The target was the transcriptional regulator MraZ from Eubacteriales.

Target sequence: MDNYLYGYRVHKLDAKSRIAIPSHMRSRLGEEFVASLGLGDFISLYPQDQWEELLNNVQNSKLPTEKKKKISMYLVSSADKVNLDSQGRLLISERLKDKVALAGEKEAVVFGNINHIEIWNKAKFEDQVASISKEEVIDIMDELNGIGI

Starting minibinder sequence: GINKEEAKEKLIKIAKKMLKEMETVDLKDLLEESQKELEKVFKEYGKNSPKEGEQFQKIFKTLFDERNEGISDKAVFLSVLKLLAIIIAELSQ

A model of the two together, with the target as the first chain:
């Protein structure tokens, strides 16, 4: 259970584009971790082991070779190794801010999504949540637990 | 206290109730009831497995407390279900 990233926080983006990471998430990230564009309109923060697993899963998927290359290029081209400062804040690059509609925003959602952290424009986060159907939730739970609804 | 299999069965029942009621019951009310039910299960499980019981209680208390942090009830609901599914899977091993 110490390996899970969970919870939501609306945190300020300060004038230097820094955002505090919730304290219960910091130990899982480790001293160095990867910030990249997520597979959606958000920034992802990956613990190093989860970054490596993500890339391995893309390579081991049944996707055609050209699609594997495109997905890997998308992830790697935006990826930086980063650290939190002594106050637990992440400096978000201007490039990443622009790509996920955080330019000019004074706050963002920091969301623990089990094996990584996602940083979202708040309105886009709520739109994404609103779009999730009951059927999609049931399908995911059935695959994980075999609980059959 | 309850054992691992009993806890799993109760958590599955709670998850199924949440899914059944998510579109017909006010989510705030459903979350409040689900919180009480989950806390009871984790307290009883914690009598036999204190470390895991405390970890589960902390995780779900954090999720439920966040309803007042500008996060929608639906986002909290989905996160509770996702973590519940993961915990049920872990209790199955």
């Amino acid at each position: 259970m110490d390996n899970y990233l969970y919870g939501y926080r609306v945190h300020k983006l300060d004038a230097k584009s820094r955002i505090a990471i919730p304290s219960h998430m910091r130990s899982r990230l480790g001293e160095e971790f990867v910030a990249s564009l997520g597979l959606g309109d958000f920034i992802s923060l990956y613990p190093q082991d989860q970054w490596e697993e993500l890339l391995n899963n893309v390579q081991n998927s049944k996707l055609p070779t050209e699609k594997k290359k495109k997905i890997s290029m998308y992830l790697v081209s935006s990826a930086d190794k980063v650290n939190l400062d002594s106050q637990g804040r992440l400096l978000i690059s201007e490039r990443l801010k622009d790509k996920v509609a955080l330019a000019g925003e004074k706050e963002a959602v920091v969301f623990g999504n089990i094996n990584h952290i996602e940083i979202w424009n708040k309105a886009k986060f709520e739109d994404q949540v609103a779009s999730i159907s009951k059927e999609e939730v049931i399908d995911i739970m059935d695959e994980l637990n075999g609980i059959g609804i | 206290g309850i054992n691992k299999e009993e806890a799993k069965e109760k958590l599955i029942k709670i998850a199924k109730k949440m899914l059944k009621e998510m579109e017909t019951v006010d989510l705030k009310d459903l979350l409040e009831e689900s919180q009480k039910e989950l806390e009871k299960v984790f307290k009883e499980y914690g009598k036999n497995s204190p470390k895991e019981g405390e970890q589960f209680q902390k995780i779900f208390k954090t999720l439920f407390d966040e309803r007042n942090e500008g996060i929608s009830d639906k986002a909290v609901f989905l996160s509770v279900l996702k973590l519940l599914a993961i915990i049920i899977a872990e209790l199955s091993q």

All structures and binding outcomes here were computed, not measured.

The first variant carried L83M in binder helix 4, where leucine had rested against target Tyr6 and Ile114. Predicted binding was stronger, and this became the template, the best design so far and the basis for further edits. Met83 kept the Tyr6 contact but not the one with Ile114, and binder Leu19 lost target Met141. A flexible methionine may have fitted the tyrosine ring better, though the contacts alone did not explain the gain.

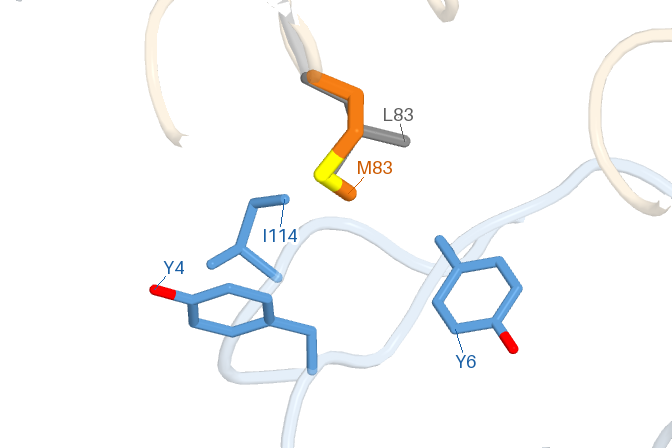
L83M beside target Tyr4, Tyr6 and Ile114, with the old side chain in gray, the new one in orange and target residues in blue. In every panel, a dashed line is a polar contact in that particular model; the text counts only contacts that most of the models share.

S79F and E90F were made together in helix 4. Ser79 had touched target Tyr8, while Glu90 had touched target Met1 and hydrogen-bonded to Tyr4. The variant ranked far worse. The complex could not be modelled reliably, so neither edit could be singled out; two added rings may have been too much bulk for this helix face.

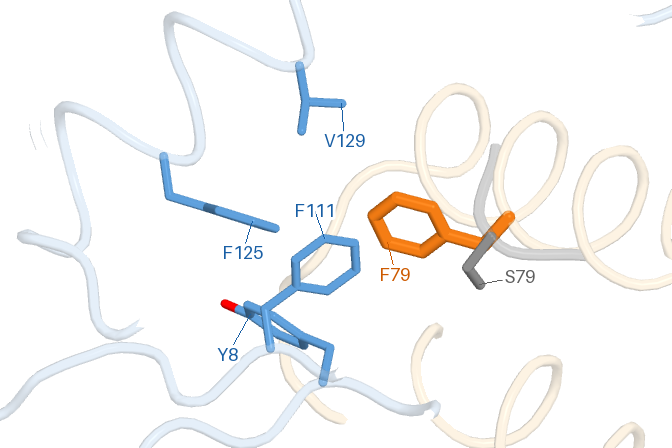
S79F with target Tyr8, Phe111, Phe125 and Val129.

E23D shortened a binder loop residue that lay against target Lys134, and L78F enlarged a helix 4 residue that met target Ile132 and Val137. The predicted effect of the pair was strongly negative. Asp23 formed a salt bridge with Lys134 and Phe78 kept both neighbours, but binder Lys74 lost its hydrogen bond to the target Val129 backbone. The larger ring may have nudged helix 4 out of place.

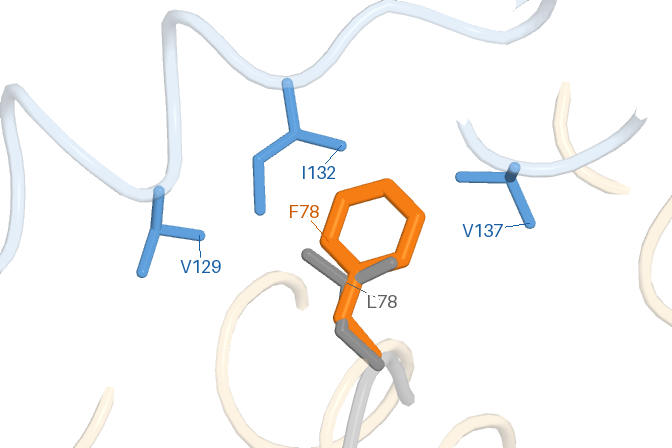
L78F near target Val129, Ile132 and Val137.

Another variant combined S79F, at the serine facing target Tyr8, with A85M. Ala85 had sat against target Met141 and Leu144, its backbone hydrogen-bonded to Asn145. Predicted binding was weaker. Phe79 reached target Tyr8, Phe111 and Phe125, and Met85 kept the nonpolar contacts, but the Asn145 bond disappeared, as did the contact between binder Leu78 and target Val137. The extra bulk probably disturbed the seating of the helix.

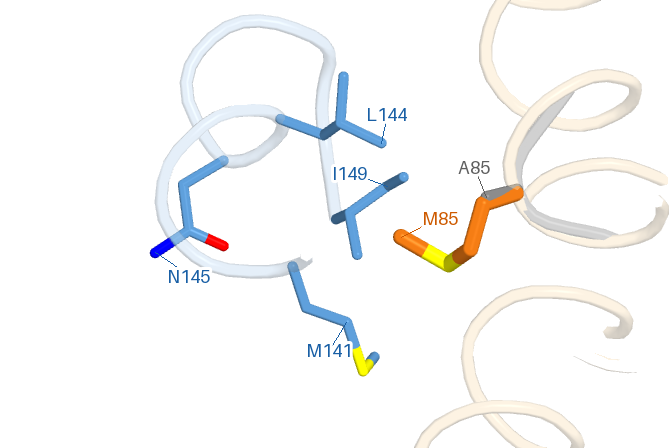
A85M among target Met141, Leu144, Asn145 and Ile149.

E66Y replaced a helix 3 glutamate that lay along target Gly7, Tyr8 and Arg9, with a hydrogen bond to the Tyr8 backbone and a salt bridge to Arg9. The edit was expected to reduce affinity sharply. No dependable binding arrangement emerged, perhaps because a tyrosine ring could not fit so close to the target strand.

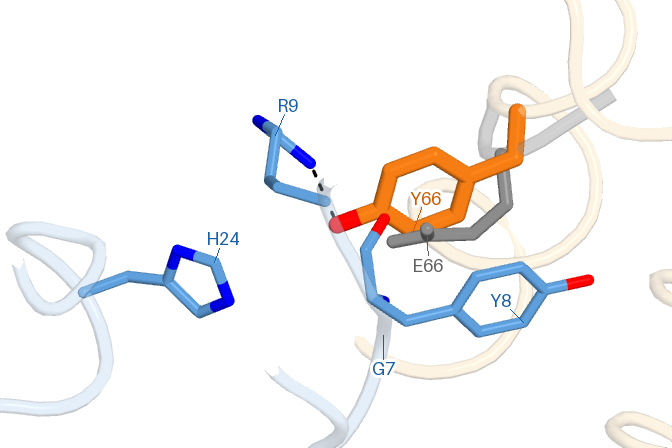
E66Y with target Gly7, Tyr8, Arg9 and His24.

E66S changed the same glutamate, together with I86V in helix 4, where isoleucine had contacted target Tyr4 and Ile114. This variant ranked better, and both edits entered the template. Ser66 kept the hydrogen bond to the target Tyr8 backbone, and Val86 kept both partners. Binder Glu69 took over the salt bridge with target Arg9 and also bonded to the Val10 backbone. A small residue at 66 may have let Glu69 reach the strand, although the two edits were not tested separately.

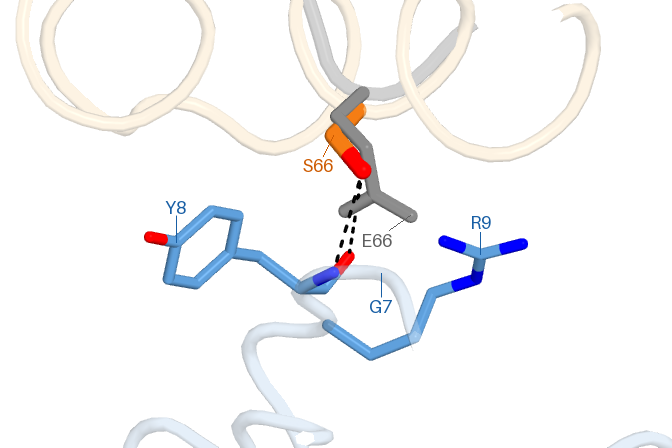
E66S alongside target Gly7, Tyr8 and Arg9.

T62I altered a helix 3 threonine in contact with target Tyr6 and His24. Predicted binding was essentially unchanged, and the template kept threonine. Ile62 met the same two residues, suggesting that the hydroxyl mattered little there.

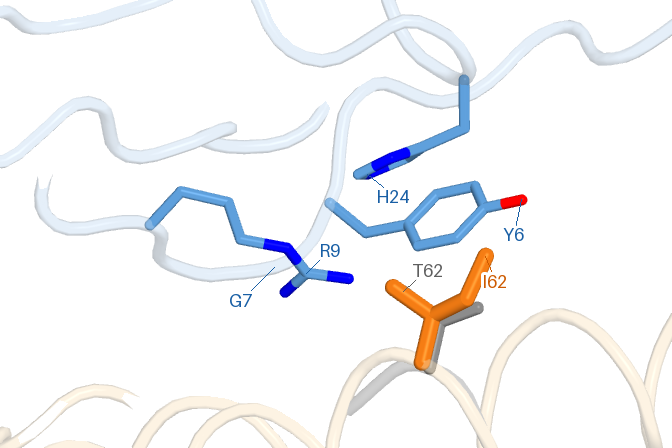
T62I near target Tyr6, Gly7, Arg9 and His24.

L63I and A89K were then paired. Leu63 in helix 3 had leaned on target Tyr6, whereas Ala89 in helix 4 had no consistent partner. The predicted effect was positive, and both edits were carried forward. Ile63 stayed on Tyr6, Lys89 only grazed target Leu144 and Asn145, and binder Leu19 regained a contact with target Ile138. Isoleucine's branching may have suited the ring, but this variant alone could not assign the gain.

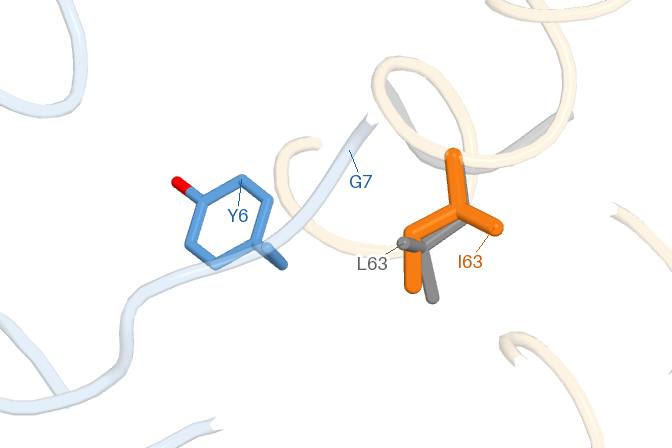
L63I beside target Tyr6 and Gly7.

A75L and S79V enlarged two helix 4 residues that touched target Tyr8. Ala75 had also hydrogen-bonded to that tyrosine through its backbone and nestled against target Phe125 and Val129. The variant ranked far below the template. Its placement on the target was uncertain; a likely reason was that this aromatic patch left little room for larger side chains.

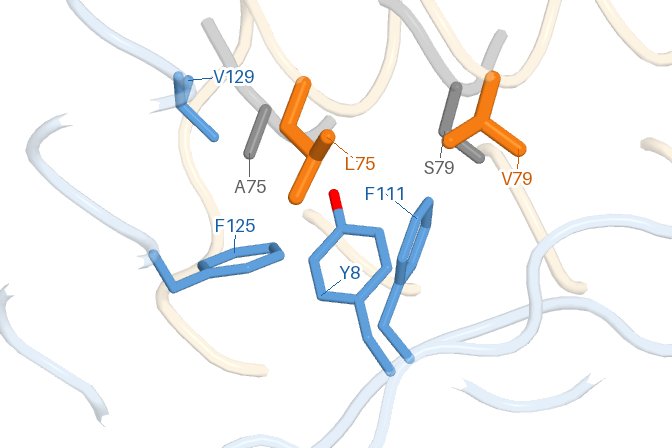
A75L and S79V facing target Tyr8, Phe111, Phe125 and Val129.

T62I was tried on the updated template, where Thr62 still met target Tyr6 and His24. The predicted effect was neutral, and the edit was not kept. Isoleucine held both contacts, while binder Met83 lost one it had been making with target Ile114. Extra hydrophobicity at 62 again seemed to offer nothing.

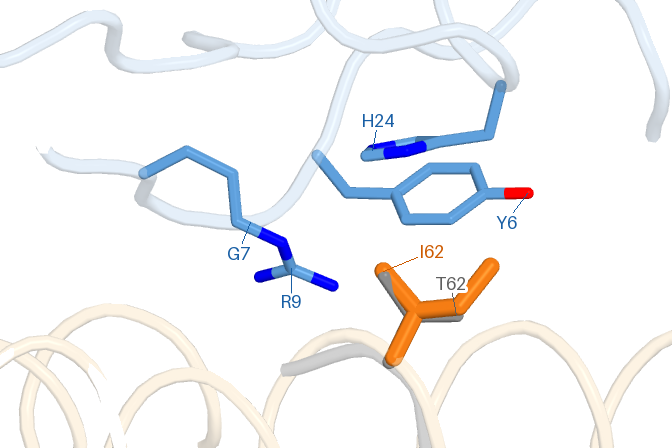
T62I with target Tyr6, Gly7, Arg9 and His24.

A75E, on its own, replaced the alanine lying against target Tyr8, Phe125 and Val129. Predicted binding was much weaker. Glu75 retained the backbone hydrogen bond to Tyr8 but no longer packed against it. Two hydrogen bonds involving backbone atoms also went, from binder Glu69 to target Val10 and from binder Ser72 to target Glu126. Both size and charge probably conflicted with this tight, nonpolar site.

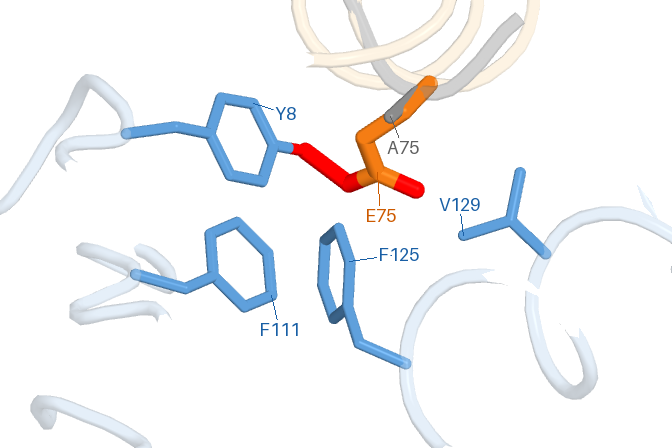
A75E among target Tyr8, Phe111, Phe125 and Val129.

E90Y exchanged the helix 4 glutamate that touched target Met1 and hydrogen-bonded to Tyr4. The variant ranked level with the template and was not adopted. Tyr90 kept only the Met1 contact, while binder Gln55 gained a hydrogen bond to target Asp2 and binder Ile87 reached Met1. These additions may have offset the lost bond.

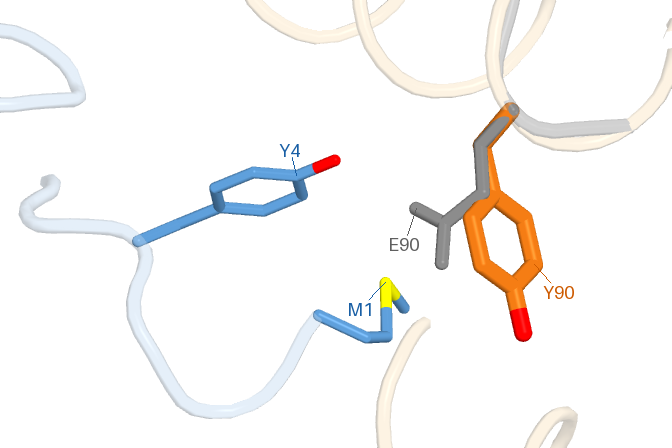
E90Y next to target Met1 and Tyr4.

L19V was combined with E23D. Leu19 in helix 1 had contacted target Val137, Ile138 and Ile149 and made a backbone hydrogen bond to Lys134, which binder Glu23 also touched. The pair was expected to leave affinity about the same, and the template stood. Val19 lost Val137, which binder Met22 picked up, and Asp23 added a salt bridge to Lys134. Gains and losses apparently balanced. The tolerance of E23D here pointed to L78F as the likelier cause of the earlier drop.

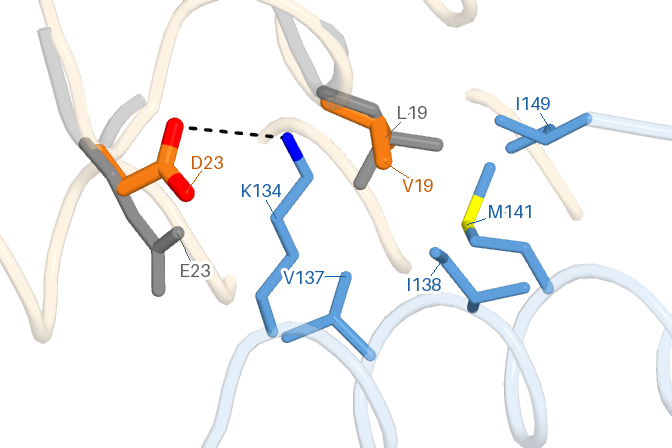
L19V and E23D with target Lys134, Val137, Ile138, Met141 and Ile149.

K89A reverted the lysine that brushed target Leu144 and Asn145. Predicted binding hardly moved, and Lys89 stayed in the template. Ala89 had no lasting contact with the target. The lysine thus appeared dispensable, implying that L63I had supplied the benefit when the two were introduced together.

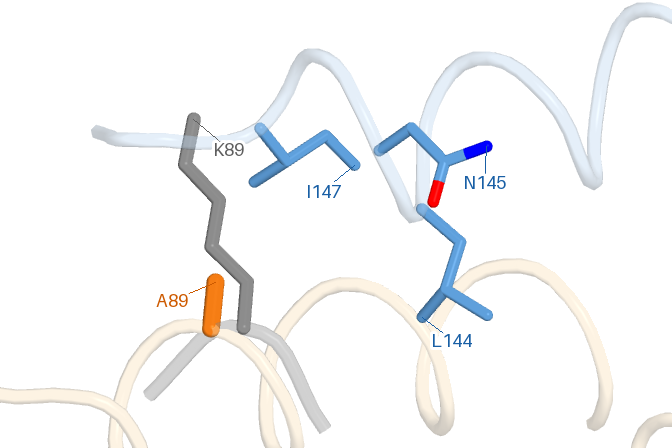
K89A near target Leu144, Asn145 and Ile147.

M83E and E90V both lay in helix 4. In this template Met83 touched target Tyr4, Tyr6 and Ile114, and Glu90 engaged target Met1 and Tyr4. The predicted effect was severely negative, and no trustworthy complex was obtained. Since position 90 had tolerated tyrosine, burying a charge at 83 was the more plausible cause, though the valine could not be cleared.

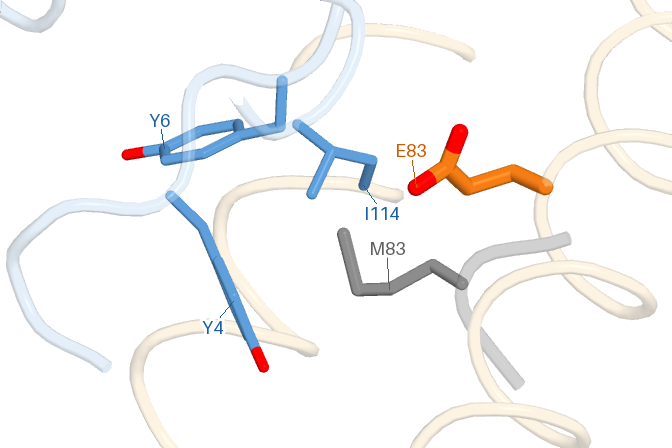
M83E beside target Tyr4, Tyr6 and Ile114.

E52S and K74T were made together. Glu52 in helix 3 had no regular target contact, while Lys74 in helix 4 hydrogen-bonded to the backbone of target Val129, Ala130 and Ile132. The variant ranked worse. Ser52 likewise found no partner, and Thr74 touched Val129 but made none of those bonds. Threonine was probably too short to reach the carbonyls at the end of the target helix.

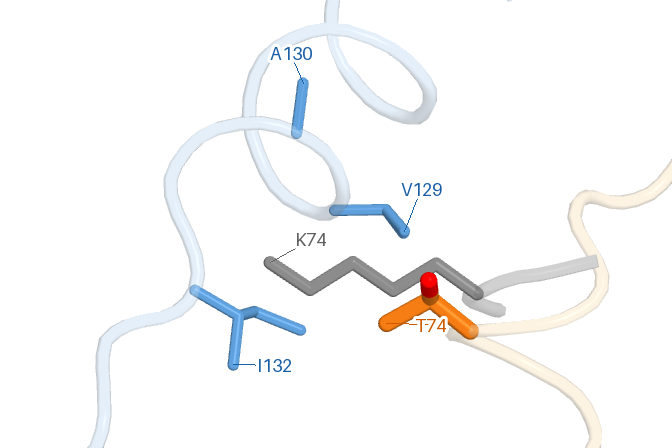
K74T with target Val129, Ala130 and Ile132.

The best design overall was the template carrying L63I, E66S, M83 from the L83M edit, I86V and A89K. It ranked far better than the starting design, and its interface was predicted with confidence.

Final sequence: GINKEEAKEKLIKIAKKMLKEMETVDLKDLLEESQKELEKVFKEYGKNSPKEGEQFQKIFKTIFDSRNEGISDKAVFLSVLKMLAVIIKELSQ

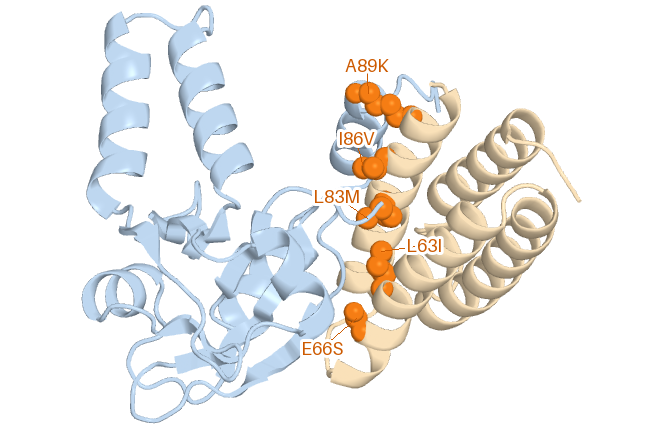
The whole final complex, with the target in pale blue, the binder in pale orange and the side chains that differ from the start as orange spheres.

Overall, the predictions favored a binder that laid helices 3 and 4 closely against the target's aromatic and aliphatic surface. Nonpolar side chains suited the area around target Tyr4, Tyr6 and Ile114: isoleucine at binder position 63, methionine at 83 and valine at 86. Small residues were preferred at 75 and 79, facing target Tyr8, and probably at 85, with leucine retained at 78. The favored polar contacts often involved the target backbone: binder Ser66 to target Tyr8, binder Glu69 to target Val10 alongside its Arg9 salt bridge, and the long binder Lys74 to target Val129, Ala130 and Ile132.

Binder positions 62, 89 and 90 each accepted a substitution with little predicted change, as did 19 and 23 together. The predictions argued against tyrosine at 66 and glutamate at 75. On the less direct evidence of paired edits, they also disfavored added bulk at 75, 78, 79 or 85, a negative charge at 83 and a short side chain at 74.